# Substitutions in a minibinder against a Comamonadaceae GAF domain protein

The target is a GAF domain-containing protein from Comamonadaceae, possibly a single domain of it. Its site is a largely helical, hydrophobic surface bordered by charged residues.

Target sequence: MFLDYNPDDLDVRISELLVATCDSADPELPSAVPAVLRLLRTRLDMDVAFVSQIADGRRTIQAVDHAPGFDPLPAGTSDPVEETWCQHVIEGRLPERTENAAAYVKAGKAPDPGYPVGTLLSTPVRLPGGGVYGTLCCFSRGIHPEADIGRLRYTADLLASRLKPGTGKPASAG

Starting binder, 65 residues with two helices: QPVISEEESAILMQAFRRFLYEEMEGEKRRRGLSEDDEEFLREMVRIFEEYARRVLERLLRRRRR

Predicted complex (target, then binder):
């Protein structure tokens, strides 16, 4: 396929460029996602920020940024969705902002993650067609009563149109 | 692999930057943002601009062979 200057094609080209910044098949092109997570984590003063993908009944950590010395969810970690906080948020059973996640676990309202979690922000990363790619999450071990879900949602929205569904299929031209 | 001309690259980068700034302005409209929030949005835009530039430079190098 050859590029042209048809104005109707610019929106398609912008979408393709957005995808390439986050999920390029070219191994020489690093993903923007780690830098995005680093910015999000540091500006929210949190301990961990990660993107997960939900496919085939599993939640898999795709990328993560973490505070030094605290790495509870290395990239590649995979769990059944029903055992994840992420799935409960997607289904509307847990709020996107939880000031004290440990209290929810103690009350039997949320799955126990197996590591310390205080304030937890989690929002779906939704695809343009209405499906769910996974979640964008950010949490601390401590309580952050001023933590703002707005930055997380904005970031999730930016990532949403840039991540392809769980097919894993690159563009046919690439 | 797709390739682009220098003119196409400049047009696409300009359109991409406009898209990012429009998304940022939309977020400002939806929320009363602090100055710190606005800086967060600007830094996010800069990340996407930098990585988009790398993609476009890669495509240009393929063309210039």
């Amino acid at each position: 396929m050859f590029l042209d200057y048809n104005p109707d094609d610019l929106d398609v080209r912008i979408s393709e460029l957005l995808v390439a910044t986050c999920d390029s098949a070219d191994p020489e092109l690093p993903s923007a996602v780690p830098a995005v997570l680093r910015l999000l984590r540091t500006r929210l003063d949190m301990d961990v920020a990660f993107v997960s993908q939900i496919a085939d009944g599993r939640r898999t950590i795709q990328a993560v940024d973490h505070a030094p010395g605290f790495d509870p969810l290395p990239a590649g970690t995979s769990d059944p969705v029903e055992e994840t906080w992420c799935q409960h948020v997607i289904e509307g059973r847990l709020p996107e902002r939880t000031e004290n996640a440990a209290a929810y676990v103690k009350a039997g309202k949320a799955p126990d993650p197996g590591y310390p979690v205080g304030t937890l922000l989690s929002t779906p990363v939704r695809l343009p067609g209405g499906g769910v790619y996974g979640t964008l999450c950010c949490f601390s071990r401590g309580i952050h009563p001023e933590a703002d879900i707005g930055r997380l949602r904005y970031t999730a929205d930016l990532l949403a149109s840039r991540l392809k569904p769980g097919t894993g299929k690159p563009a046919s031209a690439g | 692999q797709p390739v682009i001309s220098e003119e196409e690259s400049a047009i696409l980068m300009q359109a991409f930057r406009r898209f990012l700034y429009e998304e940022m302005e939309g977020e400002k409209r939806r929320r009363g943002l602090s100055e710190d929030d606005e800086e967060f949005l600007r830094e996010m835009v800069r990340i996407f601009e930098e990585y988009a530039r790398r993609v476009l430079e890669r495509l240009l190098r393929r063309r210039r062979r």

All structures and outcomes here are computed, and none has been measured. Each mutant is built on and compared with the reference, the best design so far. Substituted residues belong to the binder, and their contact partners to the target.

## Gln14 to Glu, Met44 to Leu

Gln14 has no lasting partner, while Met44, on the second helix, rests against target Val36, Leu39, Tyr154 and Thr155. The pair is predicted to be helpful, and this mutant becomes the reference. Leu44 trades Thr155 for Leu158, and Glu14 stays free. Branched leucine may fit this hydrophobic patch better, though neither substitution is tested alone.

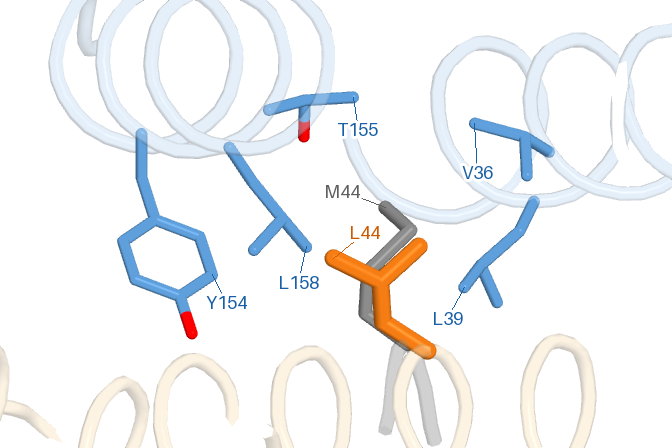
Met44 to Leu, old side chain gray and new orange, with target Val36, Leu39, Tyr154 and Leu158 in blue. Dashes in these pictures mark polar contacts in a single prediction; a bond that most other predictions lack is treated as absent in the text.

## Leu12 to Glu, Arg31 to Asp

On the first helix, Leu12 touches target Arg13, Ile14 and Leu17, and Arg31 forms a salt bridge with Asp148. The predicted effect is strongly negative. The binder shifts, Glu12 hydrogen-bonds to Tyr5 and the Gly166 backbone, and Asp31 has no partner. Charge probably suits leucine's greasy patch poorly.

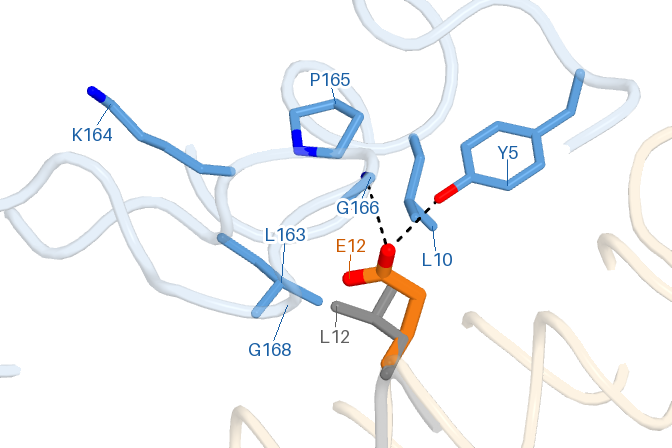
Leu12 to Glu near target Tyr5, Leu10 and Gly166, with the old binder laid onto the new pose.

## Pro2 to Asp, Tyr51 to Val

Pro2, in the opening loop, is unengaged; Tyr51, on the second helix, covers target Thr21, Pro30, Ser31 and Ala32. This mutant is inferior by the score. Val51 keeps those neighbours but, being smaller, may cover them less fully.

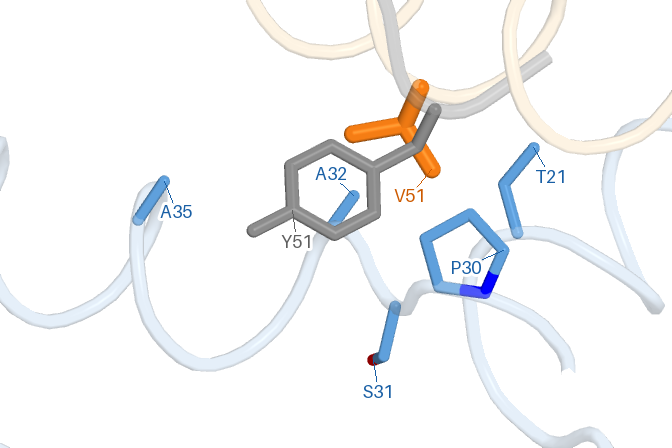
Tyr51 to Val beside target Thr21, Pro30, Ser31 and Ala32.

## Phe19 to Lys, Phe40 to Leu, Arg58 to Asp

First-helix Phe19 meets target Ile14, Leu18, Leu158 and Arg162. On the second helix, Phe40 meets Leu39, Leu40, Arg43 and Arg151, and Arg58 pairs with Asp26 and Glu28. Together the substitutions are expected to hurt badly. Lys19 disengages, the new leucine misses target Leu40, and Asp58 forfeits both salt bridges. Lost hydrophobic cover and charge pairing could both contribute.

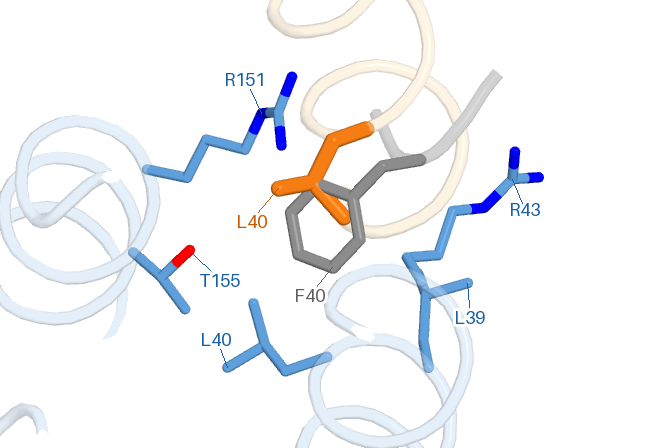
Binder Phe40 to Leu among target Leu39, Leu40, Arg43 and Arg151.

## Asp37 to Val, Leu41 to Met

Early in the second helix, Asp37 bridges to target Arg151 near the like-charged Asp148, and Leu41 touches Tyr154. The change is predicted to be harmful. Met41 retains Tyr154, while Val37 touches Arg151 without pairing its charge, and binder Arg31 loses its bridge too. These losses may outweigh any relief from repulsion.

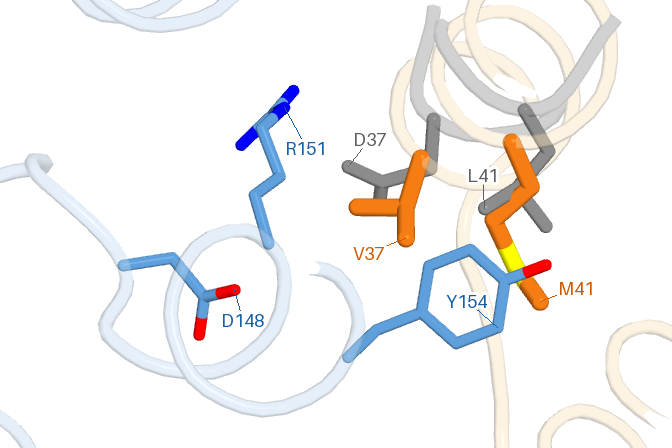
Asp37 to Val and Leu41 to Met, with target Asp148, Arg151 and Tyr154.

## Arg31 to Trp, Phe40 to Glu, Glu43 to Trp

Arg31 and Glu43 pair with target Asp148 and Arg43 respectively, and Phe40 lies against Leu39 and Leu40. By the score, the mutant is far inferior. It cannot be placed reliably, so its contacts are unknown. Putting a carboxylate against leucines while removing salt bridges is a plausible cause.

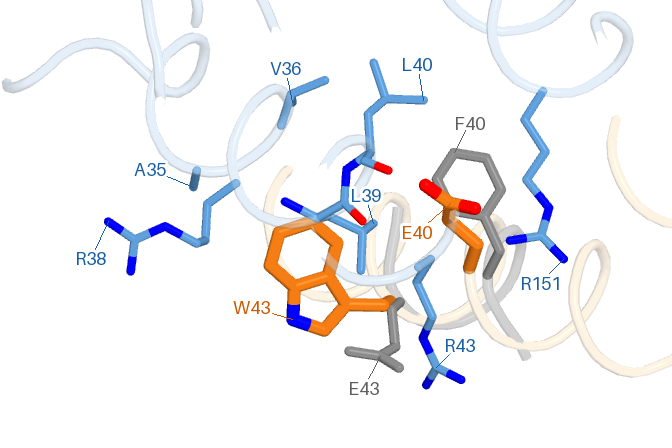
Phe40 to Glu and Glu43 to Trp, laid onto the earlier pose, near target Leu39, Arg43 and Arg151.

## Val3 to Leu, Glu23 to Tyr

Loop residue Val3 grazes target Phe2, and first-helix Glu23 lies against Tyr154 and Leu158. The predicted effect is negative. Leu3 is free, while Tyr23 keeps Leu158 and hydrogen-bonds to the Tyr154 backbone. Binder Leu12 loses Ile14 and Leu17, which may offset that new bond.

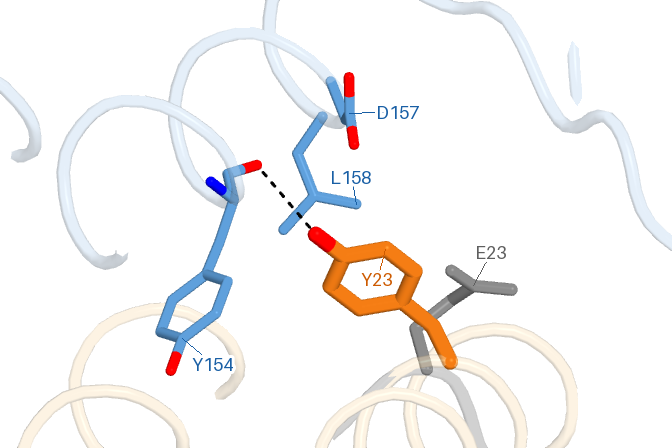
Glu23 to Tyr beside target Tyr154, Asp157 and Leu158.

## Arg31 to Asn, Ile47 to Asn

Arg31 bridges to target Asp148; Ile47, midway along the second helix, sits on Ala35, Val36 and Leu39. These substitutions are predicted to be very harmful. No dependable binding arrangement emerges. A polar amide likely suits Ile47's nonpolar surroundings poorly, although the missing bridge may also matter.

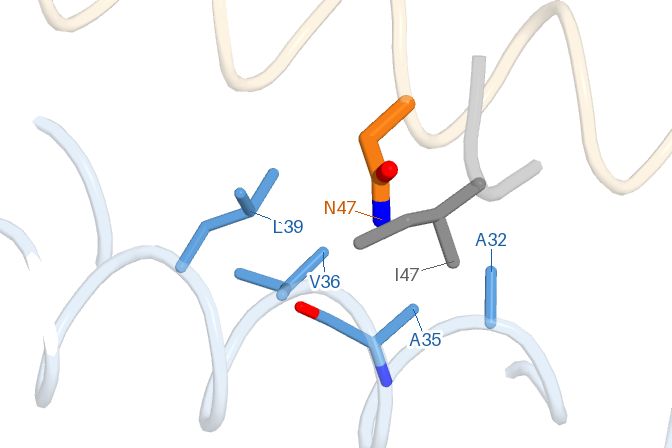
Ile47 to Asn with target Ala32, Ala35, Val36 and Leu39.

## Gln1 to Asn, Val55 to Ile

Terminal Gln1 has no regular partner, and Val55, late in the second helix, touches target Leu17, Ala20 and Thr21. The pair is expected to hurt. Ile55 keeps those neighbours and adds Leu29, and Asn1 stays free, so the contacts do not explain the result.

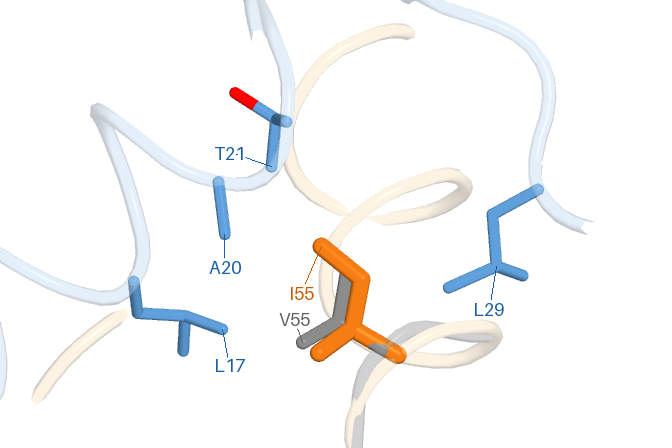
Val55 to Ile among target Leu17, Ala20, Thr21 and Leu29.

## Phe40 to Met, Ala52 to Phe

Phe40 sits among target Leu39, Leu40, Arg43 and Arg151, while Ala52, further along the helix, touches Leu17. The predicted effect is sharply negative, and the binder's placement becomes uncertain. Methionine may replace the flat ring poorly, or Phe52 may crowd a space suited to alanine.

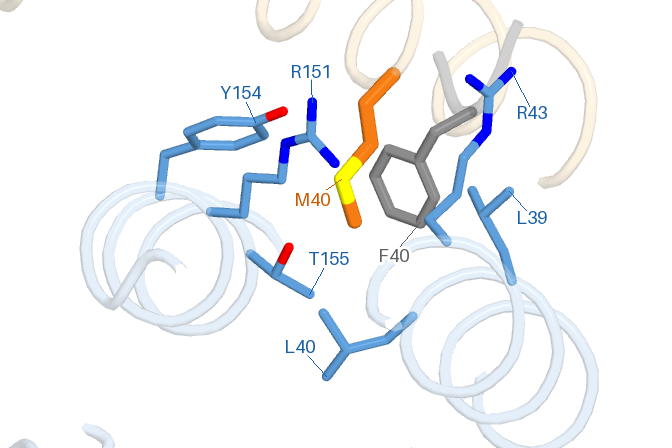
Phe40 to Met with target Leu39, Leu40, Arg43 and Arg151.

## Glu8 to Trp, Phe40 to Glu

Glu8, early in the first helix, touches target Leu3 and Tyr5; Phe40 occupies its leucine and arginine pocket. This mutant is far inferior by the score and has no trustworthy pose. The nearby arginines apparently cannot compensate for replacing the ring with an acid, though Trp8 may share the blame.

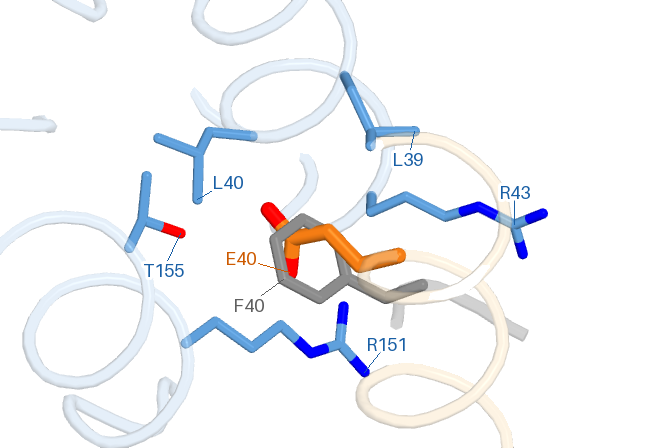
Phe40 to Glu, laid onto the earlier pose, among target Leu39, Leu40, Arg43 and Arg151.

## Phe19 to Leu, Val55 to Phe

Phe19 spans target Ile14, Leu18, Leu158 and Arg162, and Val55 meets Leu17, Ala20 and Thr21. The combination is predicted to be harmful. Leu19 holds only Leu18, and Phe55 exchanges Thr21 for Leu29. Leucine may offer too little surface at 19, and position 55 may dislike added bulk.

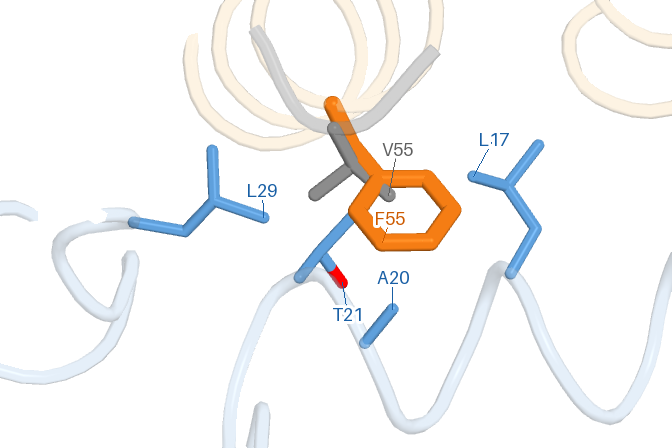
Val55 to Phe beside target Leu17, Ala20, Thr21 and Leu29.

## Glu8 to Asn, Phe19 to Met, Ala52 to Arg

Glu8 contacts target Leu3 and Tyr5, Phe19 the patch around Leu18, and Ala52 Leu17. The substitutions are expected to hurt greatly. The binder docks differently, with Asn8 hydrogen-bonding to Gln62 and Tyr133, Met19 on Val125, and Arg52 unengaged. A long, charged residue at 52 may be incompatible with the original fit.

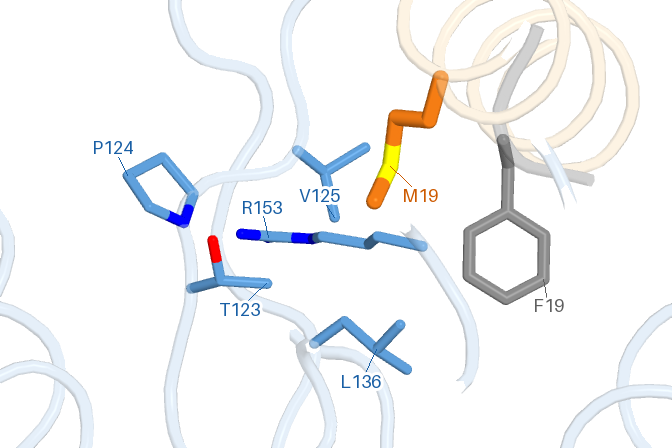
Phe19 to Met near target Pro124, Val125 and Leu136, with the old binder laid onto the new pose.

## Phe19 to Asp, Glu27 to Gln, Tyr51 to Lys

Phe19 covers the target's Leu18 patch, first-helix Glu27 touches Tyr154, and Tyr51 lies over Thr21 and Pro30 to Ala32. By the score, the mutant is inferior. Asp19 only brushes Ile14, Gln27 hydrogen-bonds to Asp157, and Lys51 bonds to the Leu29 and Pro30 backbone. These polar gains seem insufficient to replace the aromatic packing.

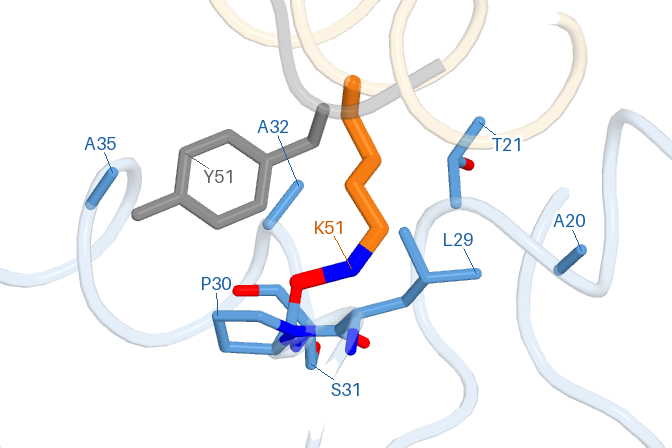
Tyr51 to Lys with target Thr21, Leu29, Pro30 and Ala32.

## Phe16 to Tyr, Glu23 to Ile, Leu56 to Ser

First-helix Phe16 rests on target Ile14, Leu17 and Leu18, Glu23 on Tyr154 and Leu158, and second-helix Leu56 on Leu17. The predicted effect is strongly negative. Tyr16 loses Ile14, Ile23 keeps only Leu158, and Ser56 disengages. Added polarity around Leu17 is a likely contributor.

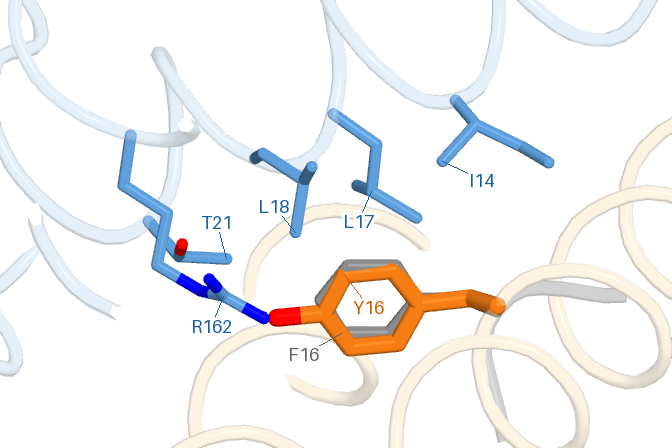
Phe16 to Tyr beside target Ile14, Leu17 and Leu18.

## Phe19 to His, Arg31 to Tyr, Glu35 to Lys

Phe19 touches target Ile14, Leu18, Leu158 and Arg162, Arg31 pairs with Asp148, and second-helix Glu35 is unengaged. The set is expected to help, and the mutant becomes the reference. His19 retains Ile14 and Leu18, Tyr31 lies against Arg153 and Tyr154 and hydrogen-bonds to Asp157, and Lys35 stays free. Binder Glu23 also gains a salt bridge with Arg162. Tyrosine's ring and hydroxyl may more than replace the old bridge, but no substitution can be credited alone.

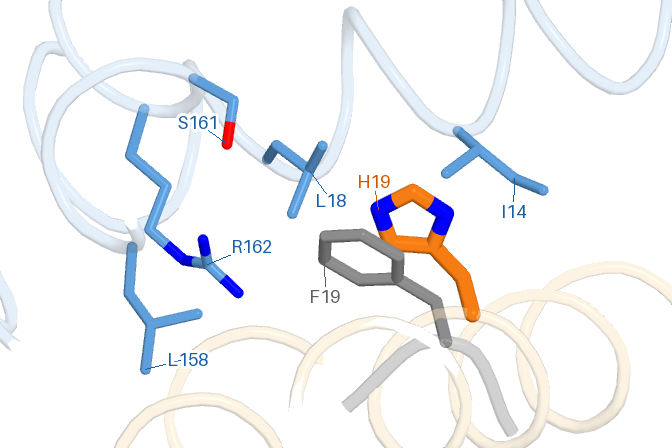
Phe19 to His with target Ile14, Leu18, Leu158 and Arg162.

## The resulting design and the target's preferences

The best design overall carries Gln14 to Glu, Phe19 to His, Arg31 to Tyr, Glu35 to Lys and Met44 to Leu. It is far superior to the start by the score, and its interface is predicted with confidence.

Final sequence: QPVISEEESAILMEAFRRHLYEEMEGEKRRYGLSKDDEEFLRELVRIFEEYARRVLERLLRRRRR

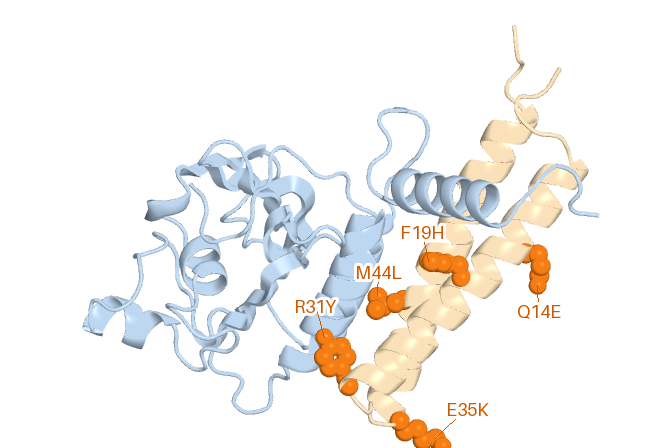
The final complex, target pale blue and binder pale orange, with side chains that differ from the start as orange spheres.

The predictions favor a hydrophobic face spanning both binder helices, although every positional preference is inferred from combined substitutions. Binder Phe40, Leu44, Ile47 and Phe48 cover the region around target Val36, Leu39 and Leu158. Binder Leu12, Phe16 and Leu56 surround target Leu17, together with compact Ala52 and Val55. Rings are favored at binder positions 19 (histidine or phenylalanine) and 51 (tyrosine).

At the rim, the predictions favor complementary polar groups: binder Tyr31 with target Asp157, acids at 23, 37 and 43 facing target Arg162, Arg151 and Arg43, and arginines at 58 and 62 near target Asp26. They argue against replacing binder Phe40, adding polarity at 12, 16, 47 or 56, enlarging 52 or 55, and giving up the salt bridges at 37 and 58.